The starting design is an antibody Fv whose heavy and light chain loops lie across the helices and adjoining loops of a bacterial helix-turn-helix domain protein.

Target sequence: MIKCHFSRILGEKKLKVAEVARETGINKNTLHRLYNETATRVELDVIEKLCKYLDVEIGELLEIQGTD

Starting design: VH: QVQLQQSRAELARPGASVKMSCKASGYNFTKYIMQWVKQRPGQALEWIGYIFPMFDIIKNNQKFKDKATLTADKSSSTAYMQLSSLTSDDSAVYYCARSKHGKIYWGQGTTLTVSS VL: DIVLTQSPAILSVTPGDSVSLSCRASQSVEDLLHWYQQRSHESPRLLITYADILLSGIPSRFSGNGSGTDFTLNINSVETEDFGMYFCQQLLQDPLTFGGGTKLEIK

Predicted starting complex, target first:
Amino acid sequence: MIKCHFSRILGEKKLKVAEVARETGINKNTLHRLYNETATRVELDVIEKLCKYLDVEIGELLEIQGTD
Amino acid sequence: QVQLQQSRAELARPGASVKMSCKASGYNFTKYIMQWVKQRPGQALEWIGYIFPMFDIIKNNQKFKDKATLTADKSSSTAYMQLSSLTSDDSAVYYCARSKHGKIYWGQGTTLTVSS
Amino acid sequence: DIVLTQSPAILSVTPGDSVSLSCRASQSVEDLLHWYQQRSHESPRLLITYADILLSGIPSRFSGNGSGTDFTLNINSVETEDFGMYFCQQLLQDPLTFGGGTKLEIK
């Protein structure tokens, strides 16, 4: 299962979804779905923009939670 | 250290255009929003808009849509604002400001005087 | 546009007094509100981010509170260097409007 860390990263950086939407141009509803972990799909360009904006690698934003 | 060096004071005639600069140093210019703000003497601050070089995004306050044009030169780390069709209402101090994540650094301001 | 109404327009006090400055938004801005100080002939100085987060290097006599539409900047025991203009700014939506300001002046 893929864990989306968007809400945690925003909390650590003291950022708000509204601010991210405004500054990146990403649709606010798309960001809310990532924040609330209700998204079932995401565009690759959204991933790129968020990683650049948040200064994180893809693996820090999206994590495959595996087994031992 | 972060520095924003704004261009010198301008004196212009009504109907002219001026182009102001804001040269950034001490950080990666493309990773931060550069905002522009107007302040007439003794009056409140007015948000003009911003440019985000990382994504090539420009956002303007609708009030300034036909007045102010925002650009940036990534190679020189310089943001520009051009004001057109100048009137006496455009006489003000104009600030550039860099912001990200609740931190903000202001330039020293550029004074524009429009007189006949 | 979201209108920010600051009150009072002028606040005359003696050093040592404690004061509260109001910023009221025409619609909810959540906690996306900044407070600035501006002394004569200087660039604005950011004091408070997100309604209540005091920036590093700002004296602890400054504090902020509020959310939604009603916000307050508090200054405990005003010092002589605190006189000047104070502005709020909302960051919820474009245009990122400012309030009209409160002038804090010596009585």

All structures and outcomes here are computer predictions, untested by experiment. Binder residues carry H: or L: and are numbered sequentially along each chain, not by an antibody scheme; unprefixed residues are the target's.

On the heavy side, H:Phe52, H:Met54 and H:Phe55 cover a patch formed by Glu23, Thr24, Lys49, Lys52 and Tyr53, and H:Lys31 pairs with Asp55. On the light side, L:Asp31 pairs with Lys16 and L:Tyr50 hydrogen-bonds to Glu19. Both chains meet at Arg22.

With leucine in place of H:Phe55, in CDR-H2, the binder is expected to bind about as tightly as the starting design. Leucine keeps the ring's contacts with Thr24, Lys49 and Lys52 but gives up Tyr53, and H:Phe52 loses Glu23. A smaller hydrophobic group apparently serves, but phenylalanine stays.

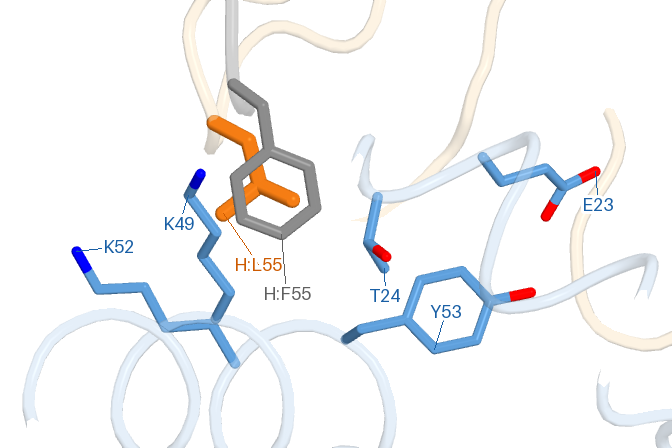
Leucine in place of H:Phe55 near Thr24, Lys49, Lys52 and Tyr53, with the old side chain gray, the new one orange and target residues blue. In every panel, a dashed line is a polar contact in that particular model; the description keeps to bonds found in a majority of the models.

For the variant with glutamine in place of H:His101, in CDR-H3, the predicted result is parity with the best design so far. Histidine rests against Leu15, whereas glutamine only grazes Lys13. The Leu15 contact seems to matter little here, and the replacement is not kept.

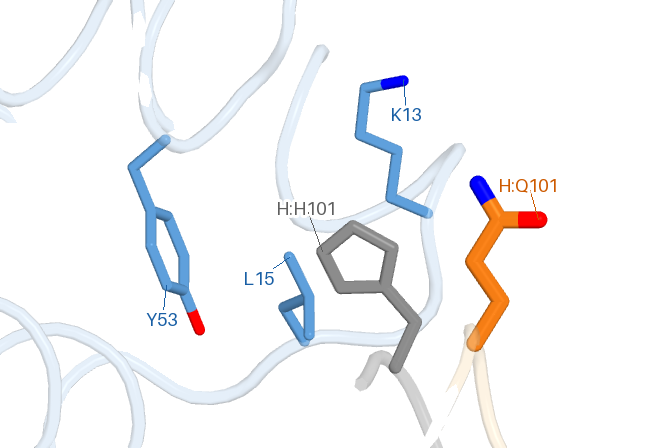
Glutamine in place of H:His101, with Lys13, Leu15 and Tyr53.

Here phenylalanine in place of H:His101 is examined, and modelled binding is essentially unaffected. The larger ring keeps Leu15 and adds Lys13 and Tyr53, while H:Lys100 gains a hydrogen bond to the Tyr53 backbone. Extra contacts do not guarantee a gain, and histidine remains.

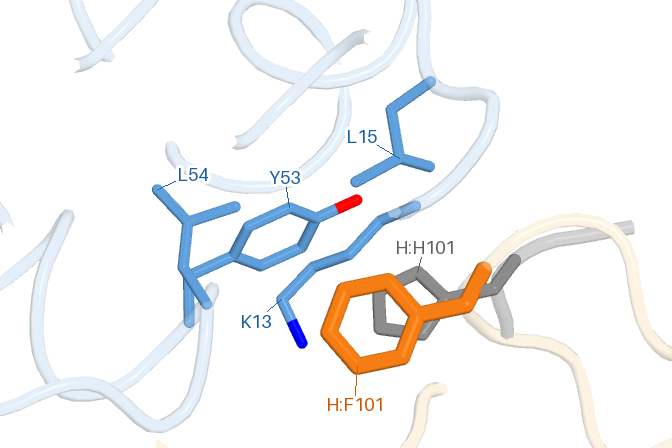
Phenylalanine in place of H:His101, with Lys13, Leu15, Tyr53 and Leu54.

The predicted affinity conferred by isoleucine in place of H:Tyr50, aspartate in place of H:Met54, tryptophan in place of H:Phe55 and valine in place of L:Leu32 trails that of the best design so far. The original residues hydrogen-bond to the Arg22 backbone, cover the Lys52 patch and touch Lys16. The variant has no reliable placement on the target, so its contacts cannot be read, and it is set aside.

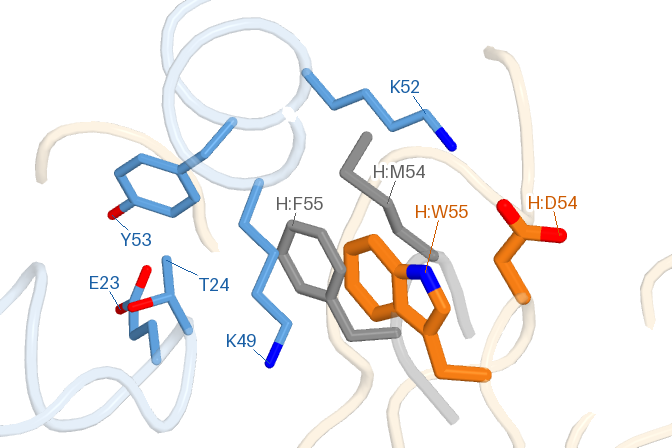
Tryptophan in place of H:Phe55 and aspartate in place of H:Met54, laid onto the earlier pose near Thr24, Lys49, Lys52 and Tyr53.

The binder bearing glycine in place of H:Lys100, glutamine in place of H:His101, methionine in place of L:Ile53 and isoleucine in place of L:Leu91 is predicted to stick better than the best design so far. Glycine removes a side chain that only brushes Tyr53, and glutamine retains Leu15. Methionine reaches Lys14 from a CDR-L2 position that had no steady contact, and isoleucine preserves the backbone hydrogen bond to Arg22. H:Phe55 loses Lys52 and H:Ile57 loses Thr24. Glutamine alone is neutral in the starting design, so the gain probably involves the others, and all four are carried forward.

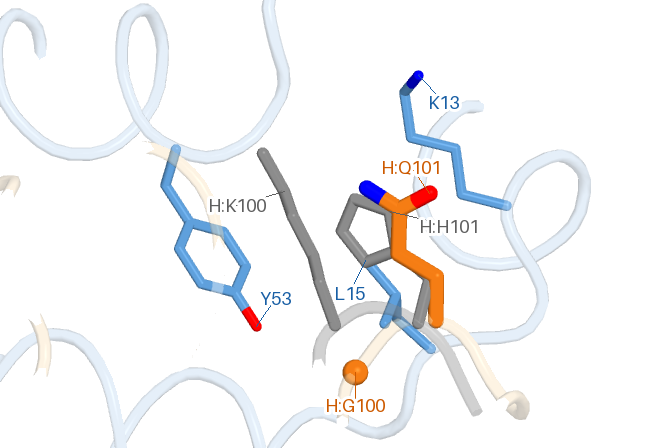
Glutamine in place of H:His101 and glycine in place of H:Lys100, with Lys13, Leu15 and Tyr53.

Predicted binding under tyrosine in place of H:Phe55, phenylalanine in place of L:Tyr50, and isoleucine in place of both L:Leu92 and L:Leu96 is severely impaired. These changes look conservative, yet they add a hydroxyl at the Thr24 patch, remove the one suited to bonding Glu19, and reshape two leucines near Arg22. The complex is too uncertain to show which matters, and none is kept.

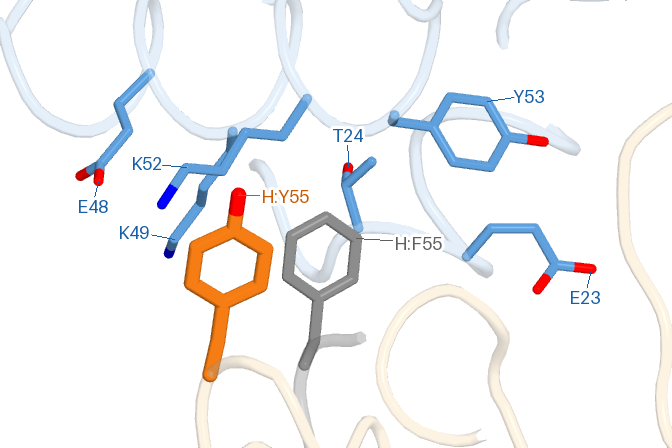
Tyrosine in place of H:Phe55, with Thr24, Glu48, Lys49, Lys52 and Tyr53.

With valine in place of H:Phe55, arginine in place of H:Lys59, leucine in place of L:Gln93 and phenylalanine in place of L:Leu96, the binder is expected to bind far less tightly. Valine may be too short to span Thr24, Lys49 and Tyr53, and the other three alter the surroundings of Arg22. Without a dependable pose these remain guesses, and the variant is dropped.

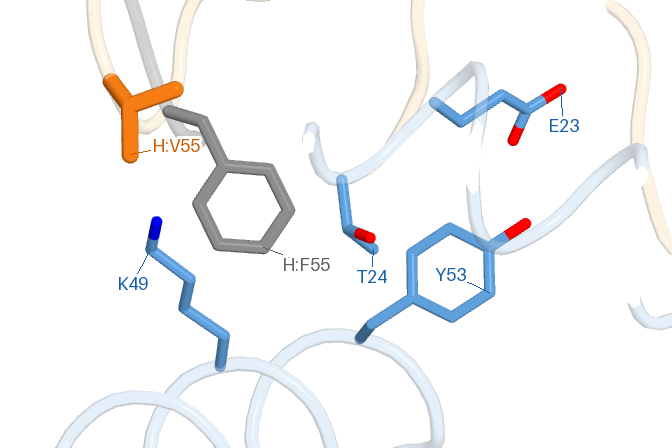
Valine in place of H:Phe55, laid onto the earlier pose near Glu23, Thr24, Lys49 and Tyr53.

For the variant with histidine in place of H:Ile33, aspartate in place of L:Glu30, tyrosine in place of L:Asp31 and glutamate in place of L:Tyr50, the predicted result is a large loss. It alters the contact with Glu23, shortens the acid paired with Lys28, removes the one paired with Lys16, and puts a negative charge where tyrosine meets Glu19. Poorer charge matching is a plausible cause, though no trustworthy arrangement emerges. All four are discarded.

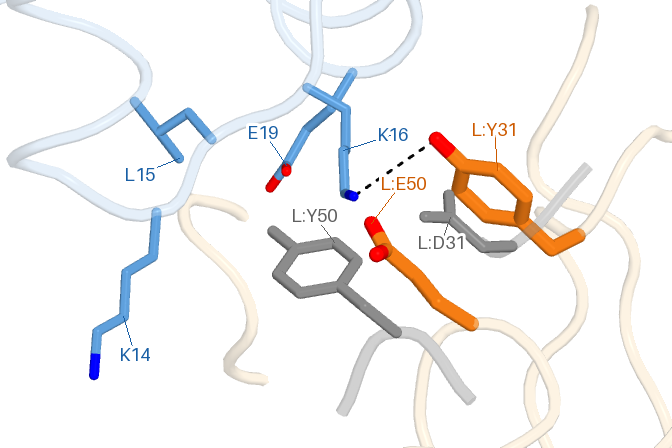
Glutamate in place of L:Tyr50 and tyrosine in place of L:Asp31, with Lys14, Leu15, Lys16 and Glu19.

Here leucine in place of H:Met54 is examined, and computed binding is about unchanged. Both lie against Lys52, whose long hydrocarbon stem can suit either medium-sized nonpolar side chain. Methionine stays.

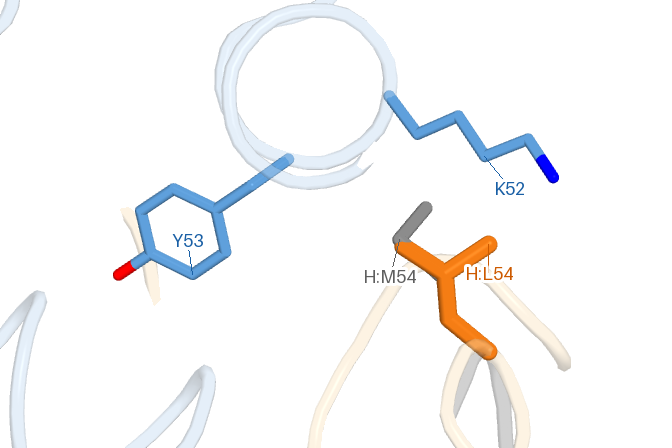
Leucine in place of H:Met54, with Lys52 and Tyr53.

The predicted affinity conferred by glutamate in place of H:Tyr50, histidine in place of H:Phe55, aspartate in place of L:Leu32 and isoleucine in place of L:Leu96 falls far below that of the best design so far. Polar groups replace the nonpolar ones touching Thr24, Lys49, Tyr53, Lys16 and Ala18, and both residues 50 and 96 adjoin Arg22. Lost hydrophobic contact may be responsible, but the variant's position on the target is unresolved, and it is not retained.

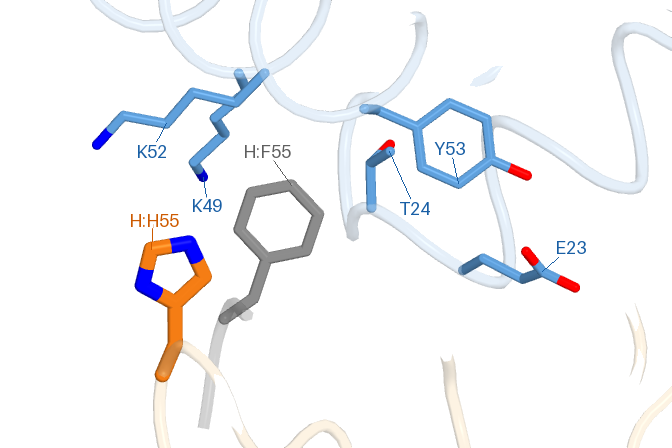
Histidine in place of H:Phe55, laid onto the earlier pose near Thr24, Lys49, Lys52 and Tyr53.

The binder bearing tryptophan in place of H:Met54 is predicted to stick worse than the best design so far. Tryptophan still meets Lys52, but its neighbor H:Phe55 trades Thr24 for Lys52, and H:Gln101 loses Leu15. Although H:Ile57 gains Thr24 and L:Asp94 gains Arg22, the bulky ring seems to shift the fit unfavorably. Methionine again stays.

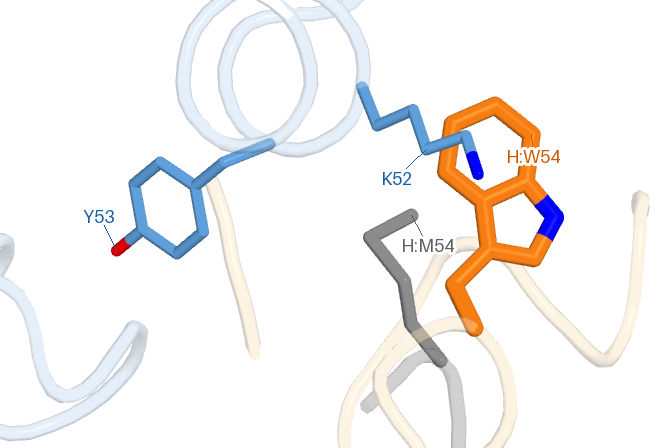
Tryptophan in place of H:Met54, with Lys52 and Tyr53.

Predicted binding under glutamate in place of L:Asp94, in CDR-L3, is improved. Aspartate only skims Arg22, whereas glutamate lies along it and forms a salt bridge; H:Met54 also picks up Tyr53. The charge is the same, so the reach of one extra methylene is the likely benefit. Glutamate joins the best design so far.

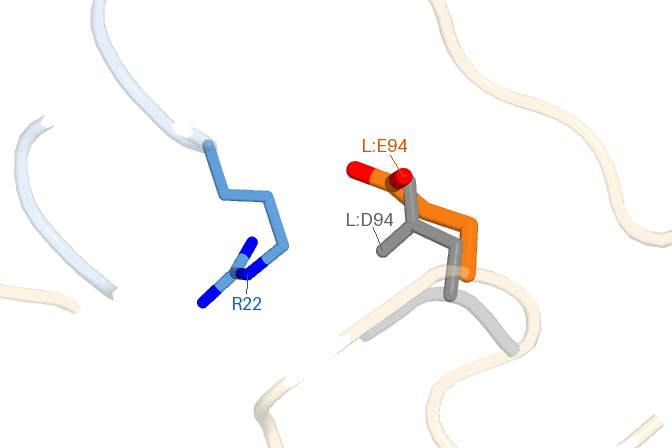
Glutamate in place of L:Asp94, with Arg22.

With lysine in place of H:Gly100, restoring the original residue, the binder is expected to bind far less tightly. Glycine sits lightly against Glu19 and Glu23, while lysine pairs with neither and merely grazes Tyr53. These faint contacts hardly explain so large a loss; the loop may need glycine's small size or backbone freedom. Glycine is retained.

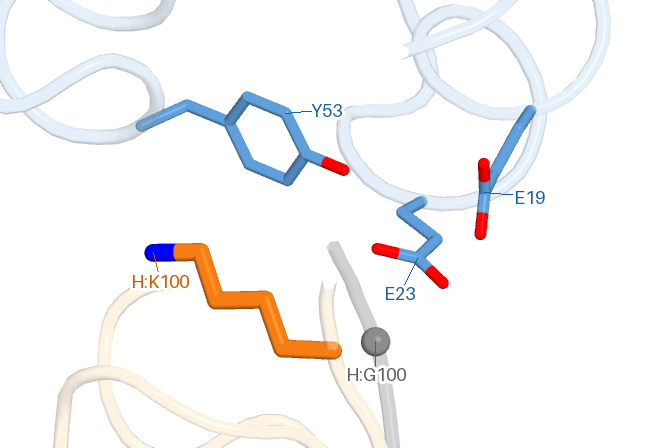
Lysine in place of H:Gly100, with Glu19, Glu23 and Tyr53.

For the variant with tyrosine in place of H:Gly100, the predicted result is a large loss. Tyrosine gains a hydrogen bond to the Tyr53 backbone, but H:Met54 loses Tyr53 and the salt bridge from L:Glu94 to Arg22 disappears. Two chemically different large residues both fare poorly, suggesting that bulk here disturbs the wider fit. Glycine stays.

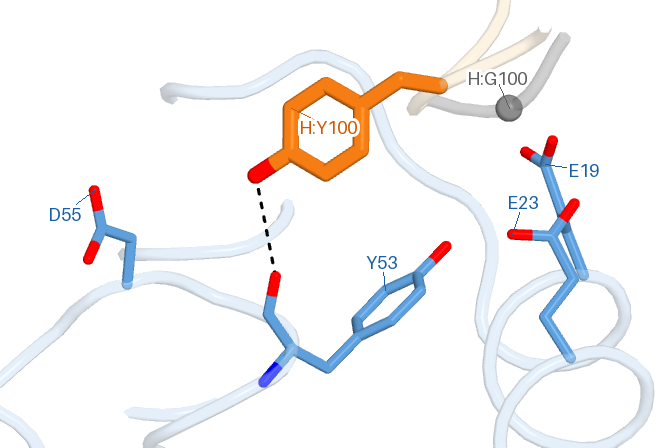
Tyrosine in place of H:Gly100, with Glu19, Glu23, Tyr53 and Asp55.

Here alanine in place of H:Ile104, in CDR-H3, is examined, and modelled binding is enhanced. Neither residue has a steady target contact, but H:Gln101 gains a backbone hydrogen bond to Glu19 and a contact with Tyr53. The smaller side chain probably lets the loop settle differently, and it is kept.

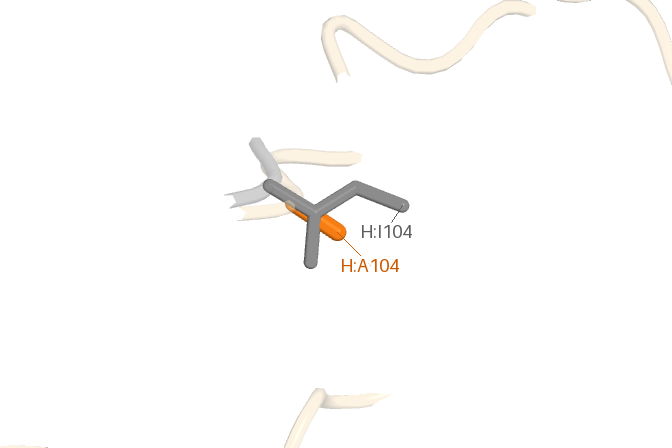
Alanine in place of H:Ile104, with no target residue close enough to be drawn.

This last variant is the best overall, with a confidently modelled interface and predicted binding far better than at the start. It carries H:Gly100, H:Gln101, H:Ala104, L:Met53, L:Ile91 and L:Glu94.

Final design: VH: QVQLQQSRAELARPGASVKMSCKASGYNFTKYIMQWVKQRPGQALEWIGYIFPMFDIIKNNQKFKDKATLTADKSSSTAYMQLSSLTSDDSAVYYCARSGQGKAYWGQGTTLTVSS VL: DIVLTQSPAILSVTPGDSVSLSCRASQSVEDLLHWYQQRSHESPRLLITYADMLLSGIPSRFSGNGSGTDFTLNINSVETEDFGMYFCQQILQEPLTFGGGTKLEIK

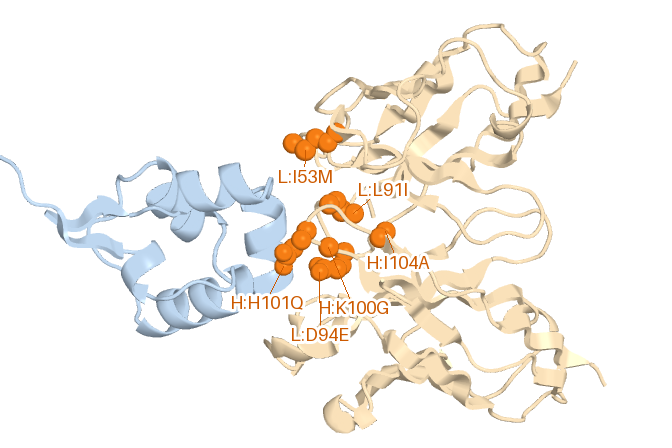
The whole final complex, target pale blue and binder pale orange, with side chains that differ from the start as orange spheres.

The predictions favor nonpolar cover for the patch from Glu23 and Thr24 to Lys49, Lys52 and Tyr53. H:Ile33 and H:Phe52 supply part of it, with methionine or leucine at H:54 and phenylalanine or leucine at H:55. Arg22 is held by H:Tyr50, L:Leu96 and the backbone of L:Ile91, and prefers glutamate to aspartate at L:94, although that salt bridge is not evident in the final model. Complementary charges persist between L:Asp31 and Lys16, L:Glu30 and Lys28, and H:Lys31 and Asp55, while L:Tyr50 bonds to Glu19 and L:Leu32 lies against Lys16, Ala18 and Glu19.

In CDR-H3, the predictions favor glycine at H:100 and alanine at H:104, with H:101 more tolerant. They disfavor large side chains at H:100, tryptophan at H:54, and the combinations tried that rework H:Phe55 or the light chain's charge pairs along with other contact residues, although no single replacement in those combinations can be blamed.